Editing a nanobody against a DUF3768 domain-containing protein

The starting design is a nanobody (VHH) modelled against a DUF3768 domain-containing protein from Hyphomicrobiales.

Target sequence: MSNDPAIVAKIRELNDQLRTTATGGKIVIVGALSGQPLSEHAAALSHVRRFDKFDEGNDPYGEHDFGAFEIDGQRYHWKIDYFALDEMSGSEHPEDPNVTVRVLSIYYAEDQ

Starting nanobody: DVQLVESGGGLVQPGGSLRLSCAASGRTFSNSIMGWFRQAPGKAREFVVAIFTEDLIFDAVSLEGRFTISRDNAKNTVYLQINSLRPEDTAVYYCASEELSSRGLTLNFDEFAYWGQGTLVTVSS

Computed backbone of the complex, before any changes:
Amino acid sequence: MSNDPAIVAKIRELNDQLRTTATGGKIVIVGALSGQPLSEHAAALSHVRRFDKFDEGNDPYGEHDFGAFEIDGQRYHWKIDYFALDEMSGSEHPEDPNVTVRVLSIYYAEDQ
Amino acid sequence: DVQLVESGGGLVQPGGSLRLSCAASGRTFSNSIMGWFRQAPGKAREFVVAIFTEDLIFDAVSLEGRFTISRDNAKNTVYLQINSLRPEDTAVYYCASEELSSRGLTLNFDEFAYWGQGTLVTVSS
Repeated sequence: MSNDPAIVAKIRELNDQLRTTATGGKIVIVGALSGQPLSEHAAALSHVRRFDKFDEGNDPYGEHDFGAFEIDGQRYHWKIDYFALDEMSGSEHPEDPNVTVRVLSIYYAEDQ
Repeated sequence: DVQLVESGGGLVQPGGSLRLSCAASGRTFSNSIMGWFRQAPGKAREFVVAIFTEDLIFDAVSLEGRFTISRDNAKNTVYLQINSLRPEDTAVYYCASEELSSRGLTLNFDEFAYWGQGTLVTVSS
């Protein structure tokens, strides 16, 4: 991937948009979490929407594409993956929403 | 089949307030994400706010909390309270609905399944 600061900034902008507004891509709940009550789904989504604890340890490239949080002792991850439009391969240009399907997944940390 | 009918639009002065309503009919309302979008003349449709439960509301950061969504499941109705109205809020406001799957929650506010016809809000300049 490019280390061009302008490209990284664009990727971060698109990732933040998806995380906070559910626009510009899909947010999906996967793994064992998907079978839990809607109240737990809502709590997890609320934490993801408000997530702001990015640092050099968890976000070394500045893309805002991963985070971890905890609710009542249960650990969660979220991550953003960039697919080509067929959703079968990775996007060659994650900064370009016209050729990228952006997917944010939420899951229990132990499932990945 | 779901039908959505918006109401409450009209002409208001800057600084005023307006409450829009969206009546839903057909399928079970309580399992749906309900949202509001708007489209100003000559612009792309813009996400405003969506609600799943009172504890899960998505709103556009650029609107600075001036738009408040609520729902009344007993009446199958969702509301949009718009405060401190500005001329740039002039738009057709659309209600939208997306049913949640019983398998894996997927959110994509670019593509709701059902849309109302819209209600016009005009803020005088």

Residues are numbered sequentially along each chain, with no antibody numbering scheme. All structures and outcomes here are computed by structure prediction, and none is a measurement of binding.

The nanobody's CDR3 lies along a target strand, where the backbones of L105 and L107 hydrogen-bond to target I29 and I27. Further along, F109 and D110 bond to the backbone of target loop residues A22 and G24. CDR2 faces a target helix, with F52 on L38, L56 on A42 and L45, and D59 in a salt bridge with R49. Binder F58 rests on target T21, A22 and R49, and framework residue F47 on target T21 and T23.

Each candidate is compared with the template, meaning the best design so far. Edits always refer to the nanobody.

Problem. What does F58S do in CDR2?

Solution. Computed binding goes down sharply. The phenylalanine lay against target T21, A22 and R49, and with serine the nanobody has no reliable placement. A small polar side chain probably leaves uncovered the surface that the ring buried.

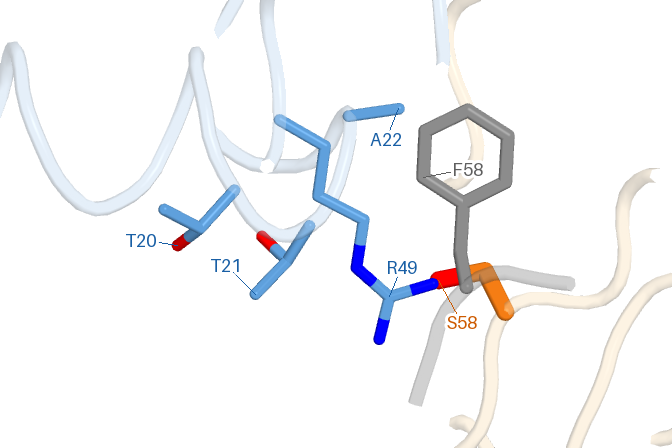
F58S near target T20, T21, A22 and R49, with the old side chain gray, the new one orange and target residues blue. Dashes in these pictures mark polar contacts in a single prediction; the text goes by what most predictions agree on, which may be fewer bonds.

Problem. How does a longer side chain, F58R, fare?

Solution. It comes out far behind in the prediction. The ring's contacts again give way to an uncertain pose. Arginine has reach, but it lacks a broad nonpolar face and would bring positive charge close to target R49.

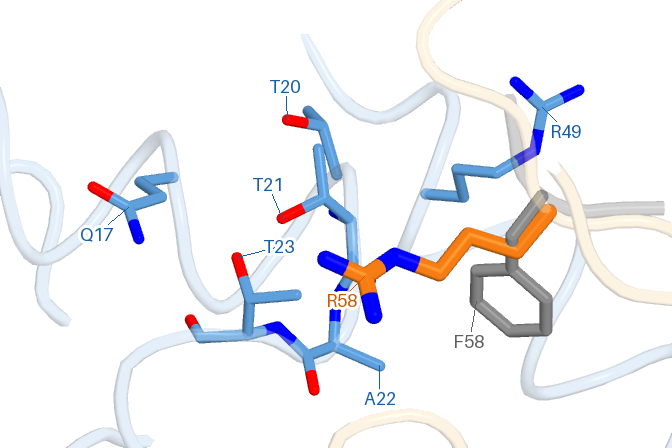
F58R, laid onto the earlier design's pose, near target T21, A22 and R49.

Problem. What follows from L105F+L107E in CDR3?

Solution. The pair is predicted to be very harmful. Besides bonding to the strand, L105 touched target I29 and H41, and L107 touched L45. Now no convincing complex forms in the model. The ring may crowd its site, or the glutamate may be costly to bury, but this candidate cannot separate the two.

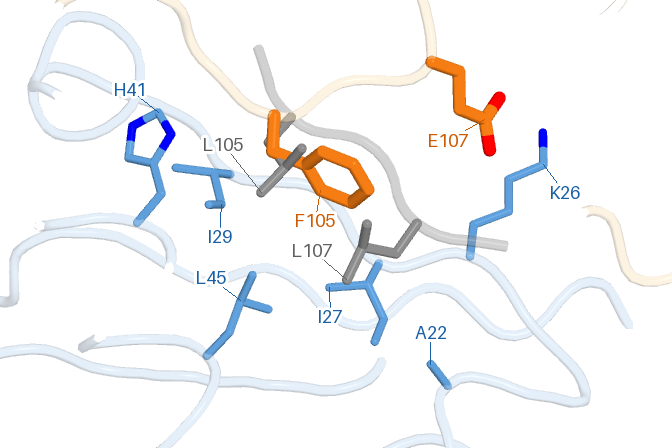
L105F+L107E beside target I27, I29, H41 and L45.

Problem. And L105E+N108F, in the same loop?

Solution. The modelled interaction gets much weaker, and the pose is unresolved. Glutamate puts a charge where leucine met target I29, while phenylalanine adds bulk where N108 only grazed target A22, G25 and K26. Either could be responsible.

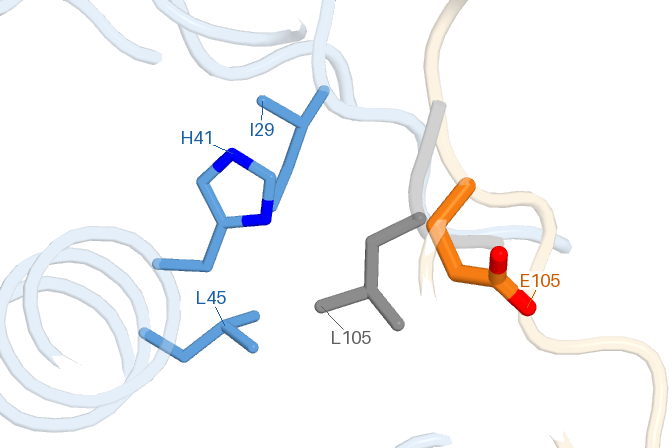
L105E beside target I29, H41 and L45.

Problem. Does the isomer swap L107I matter?

Solution. It is predicted to be harmless, with no real gain. Isoleucine keeps the backbone bond to target I27 and the packing on L45, which binder F52 now also reaches. Either branched hydrocarbon seems to fit here. The starting design remains the template.

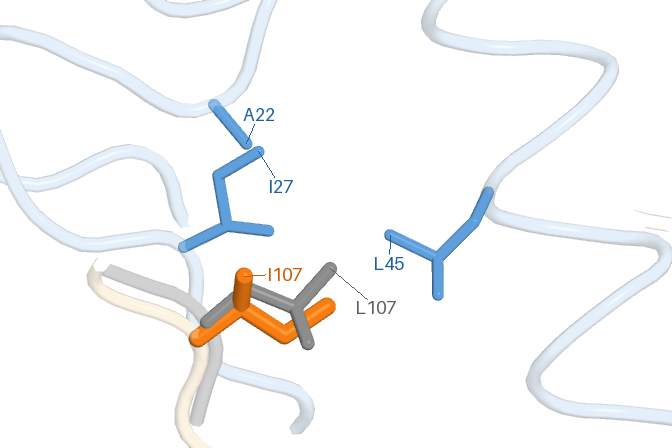
L107I among target A22, I27 and L45.

Problem. What happens with F52M in CDR2?

Solution. This candidate comes out ahead in the prediction. Phenylalanine sat on target L38, whereas methionine lies against A42 and L45. A flexible nonpolar chain may follow the helix surface better than a rigid ring. F52M enters the template.

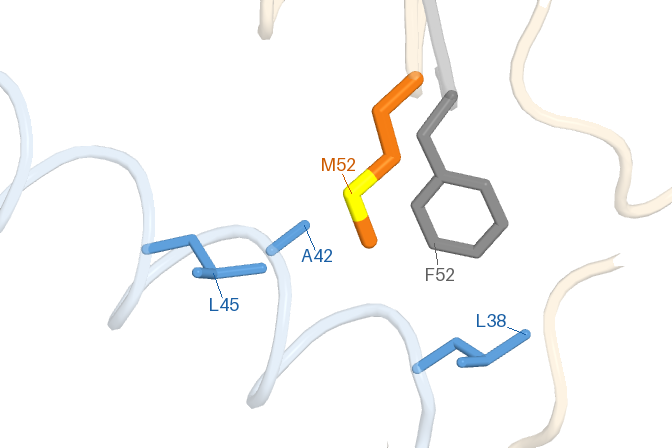
F52M facing target L38, A42 and L45.

Problem. With M52 in place, what is the effect of F58L?

Solution. Computed binding goes down. Leucine trades the ring's contacts with target T21, A22 and R49 for one with L45, and binder M52 slips off target A42. Unlike serine or arginine, leucine preserves a pose, so nonpolar character seems to help, though it does not replace the ring.

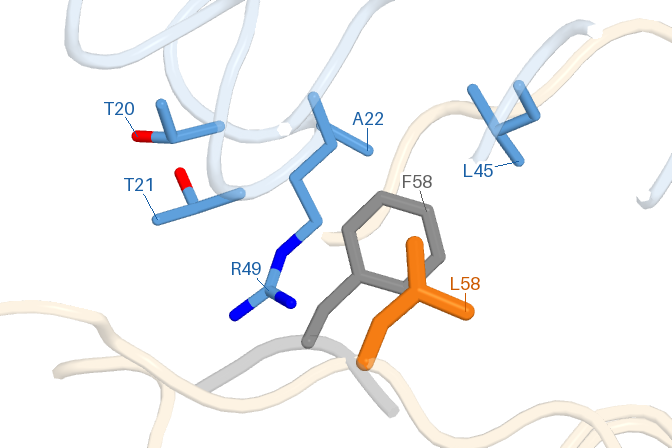
F58L near target T21, A22, L45 and R49.

Problem. How does T106F in CDR3 compare?

Solution. The modelled interaction becomes far weaker. Threonine touched target V28, and phenylalanine touches both V28 and K26, so the contacts alone do not explain the loss. Possibly the compact, beta-branched threonine better supports the extended backbone between binder L105 and L107.

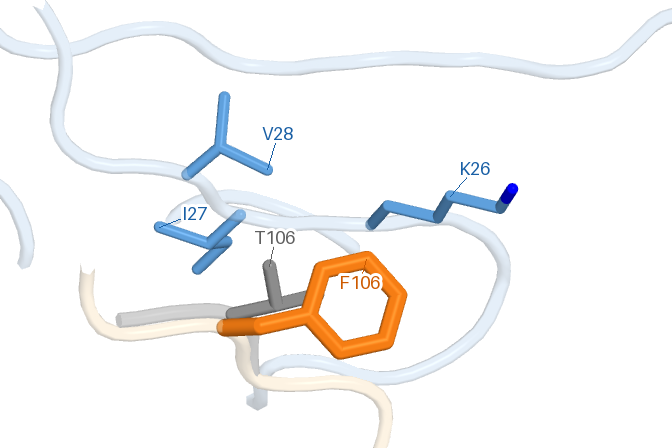
T106F over target K26, I27 and V28.

Problem. What about adding a charge to CDR3 with S102D?

Solution. The prediction is essentially unchanged. Serine only brushed target S34, Q36, L38 and H41, and aspartate makes no lasting contact. The position probably lies at the rim, where a charge can stay in water. The edit is not kept.

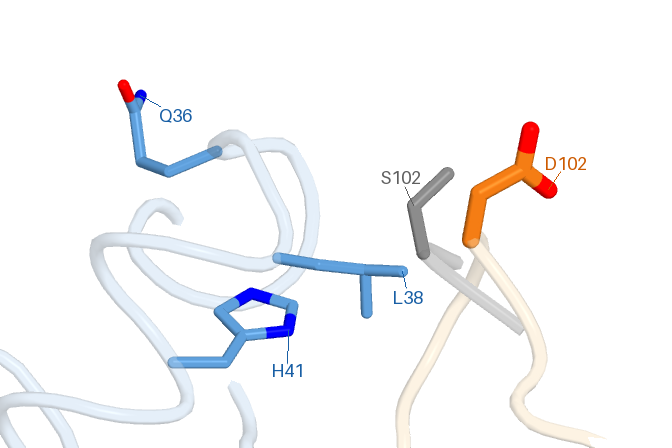
S102D near target Q36, L38 and H41.

Problem. What comes of L56M+L105V, an edit each in CDR2 and CDR3?

Solution. The pair falls behind in the prediction. At binder position 56, methionine keeps target A42 and L45 but loses the leucine's contact with S46. Valine at 105 retains the backbone bond to target I29 and the packing on I29 and H41. The lost contact or a looser fit by the shorter valine could matter, but neither edit is tested alone.

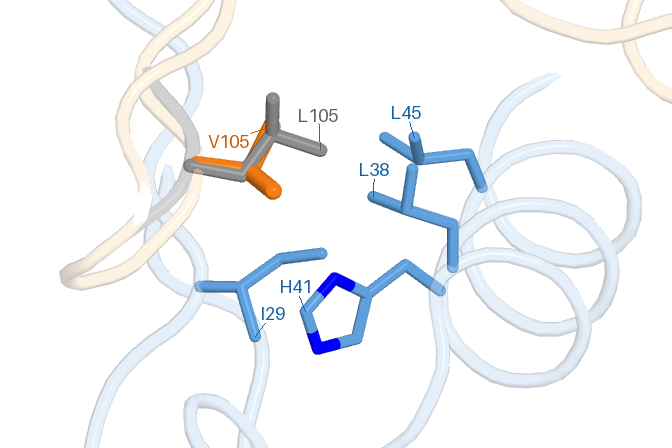
L105V beside target I29, L38, H41 and L45.

Problem. D110E lengthens a CDR3 side chain without changing its charge. What is the result?

Solution. It is predicted to be harmful. Aspartate rested on target T23 and hydrogen-bonded to the backbone of G24, while glutamate holds neither. Binder F47, L105 and L107 also lose their packing on target T23, H41 and L45, respectively, although binder M52 and L100 gain contacts around target L38. The loop appears to call for aspartate's shorter reach.

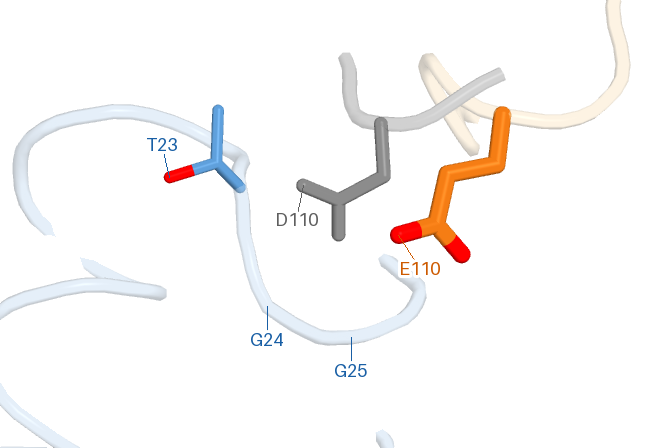
D110E next to target T23, G24 and G25.

Problem. Back in CDR2, how does the neutral amide of F58Q do?

Solution. Computed binding drops steeply. The packing on target T21, A22 and R49 is replaced by no dependable pose. Glutamine is uncharged and fairly long, which suggests that the polar replacements share a lack of nonpolar surface, whatever their charge or length.

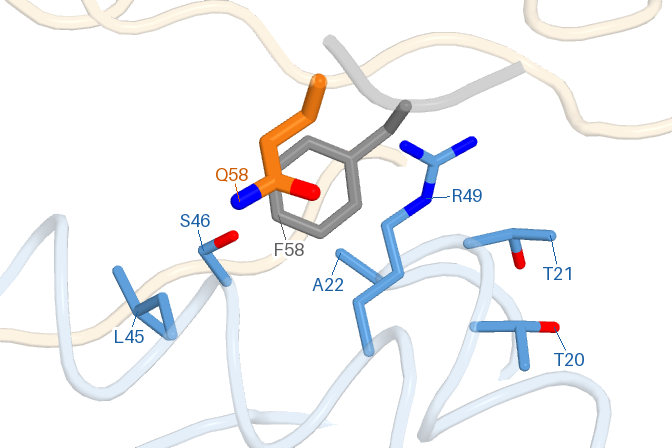
F58Q near target T21, A22, L45 and R49.

Problem. What if N108G removes a CDR3 side chain altogether?

Solution. The modelled interaction gets weaker. Asparagine skimmed target A22, G25 and K26, and glycine still skims A22 and G25. So small a change in contact explains little. Glycine may instead loosen the backbone between binder L107 and F109, both of which bond to the target.

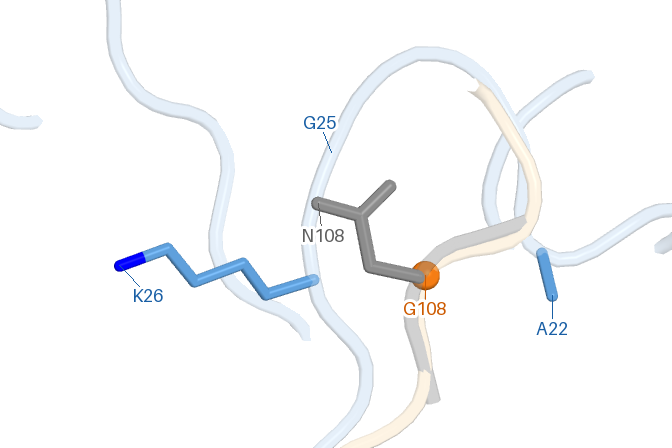
N108G beside target A22, G25 and K26.

Problem. What does L105N do on its own?

Solution. It is predicted to be strongly harmful. Asparagine keeps its backbone bond and packing with target I29, but exchanges H41 for S34. Binder F58 loses target R49, L107 loses L45, and F109 loses its bond to A22. New contacts from binder M52 and L100 to the helix do not compensate. Leucine's nonpolar side chain probably helps seat the whole interface.

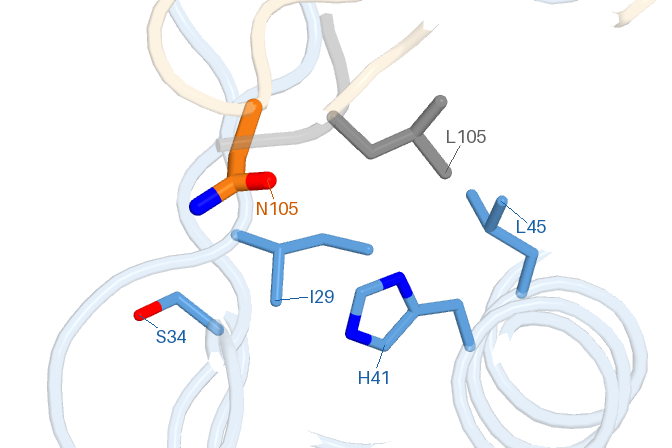
L105N among target I29, S34, H41 and L45.

Problem. How does F58W in CDR2 turn out?

Solution. Computed binding goes up. Tryptophan keeps target T21 and R49 but gives up A22, and binder M52 loses target L45. The gain therefore does not come from extra partners. The wider ring may cover T21 and the long R49 side chain more fully, consistent with every nonaromatic replacement falling behind. F58W joins F52M in the template.

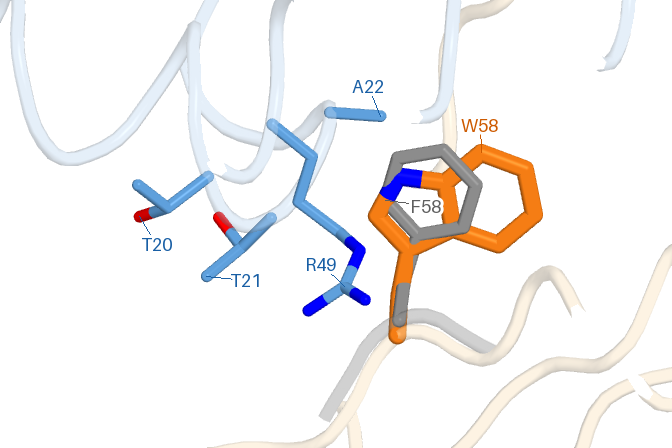
F58W near target T20, T21, A22 and R49.

Problem. What is the effect of N31T+L56T, in CDR1 and CDR2?

Solution. The modelled interaction gets stronger. Binder N31 had no persistent contact, while T31 rests on target L38. T56 keeps the leucine's contacts with target A42, L45 and S46 and adds a hydrogen bond to the A42 backbone. Binder M52 and W58 now reach target L45, and the backbone of binder D55 bonds to target S46. Threonine offers both a methyl for packing and a hydroxyl for bonding, which may suit this helix, but the credit cannot be divided between the edits. Both are kept.

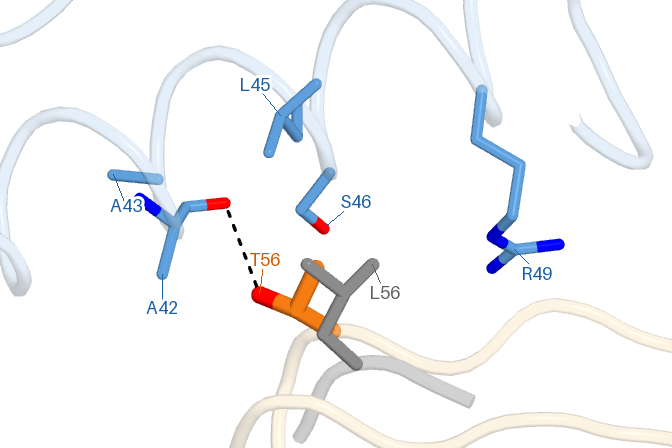
L56T against target A42, L45, S46 and R49.

The best design overall carries N31T+F52M+L56T+F58W. It comes out far ahead of the start in the prediction, and its interface is modelled with confidence.

Final nanobody: DVQLVESGGGLVQPGGSLRLSCAASGRTFSTSIMGWFRQAPGKAREFVVAIMTEDTIWDAVSLEGRFTISRDNAKNTVYLQINSLRPEDTAVYYCASEELSSRGLTLNFDEFAYWGQGTLVTVSS

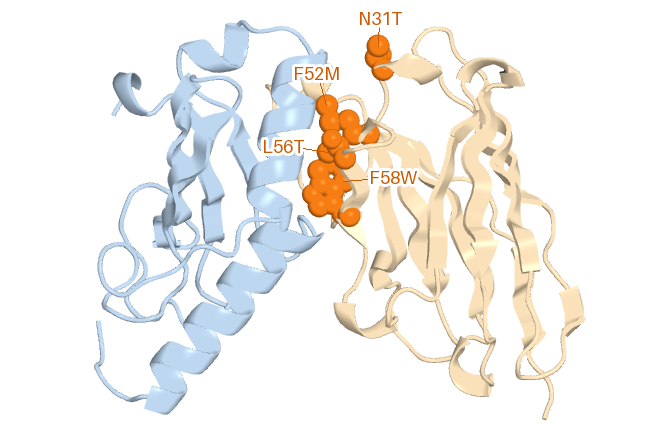
The final complex, with the target pale blue, the binder pale orange and the side chains that differ from the start as orange spheres.

What does this target want from a binder? Along its strand and loop, the predictions favor a CDR3 that bonds to the backbone of target I29, I27, A22 and G24. That means leucine at binder position 105, threonine at 106, leucine or isoleucine at 107, asparagine over glycine at 108, and the short aspartate at 110. Binder F47 and F109, never varied, pack on the target's T21 to T23 stretch.

Along the target helix from L38 to R49, the predictions favor close, largely nonpolar packing: flexible methionine at binder position 52, a large aromatic at 58, preferably tryptophan, and threonines at 31 and 56, tested only as a pair. Position 102 tolerates aspartate without benefit.

The predictions argue against small or polar residues at 58, a polar residue at 105, a bulky ring at 106 and a longer acid at 110. Charges at 105 and 107 also look risky, though each was tried only alongside another edit.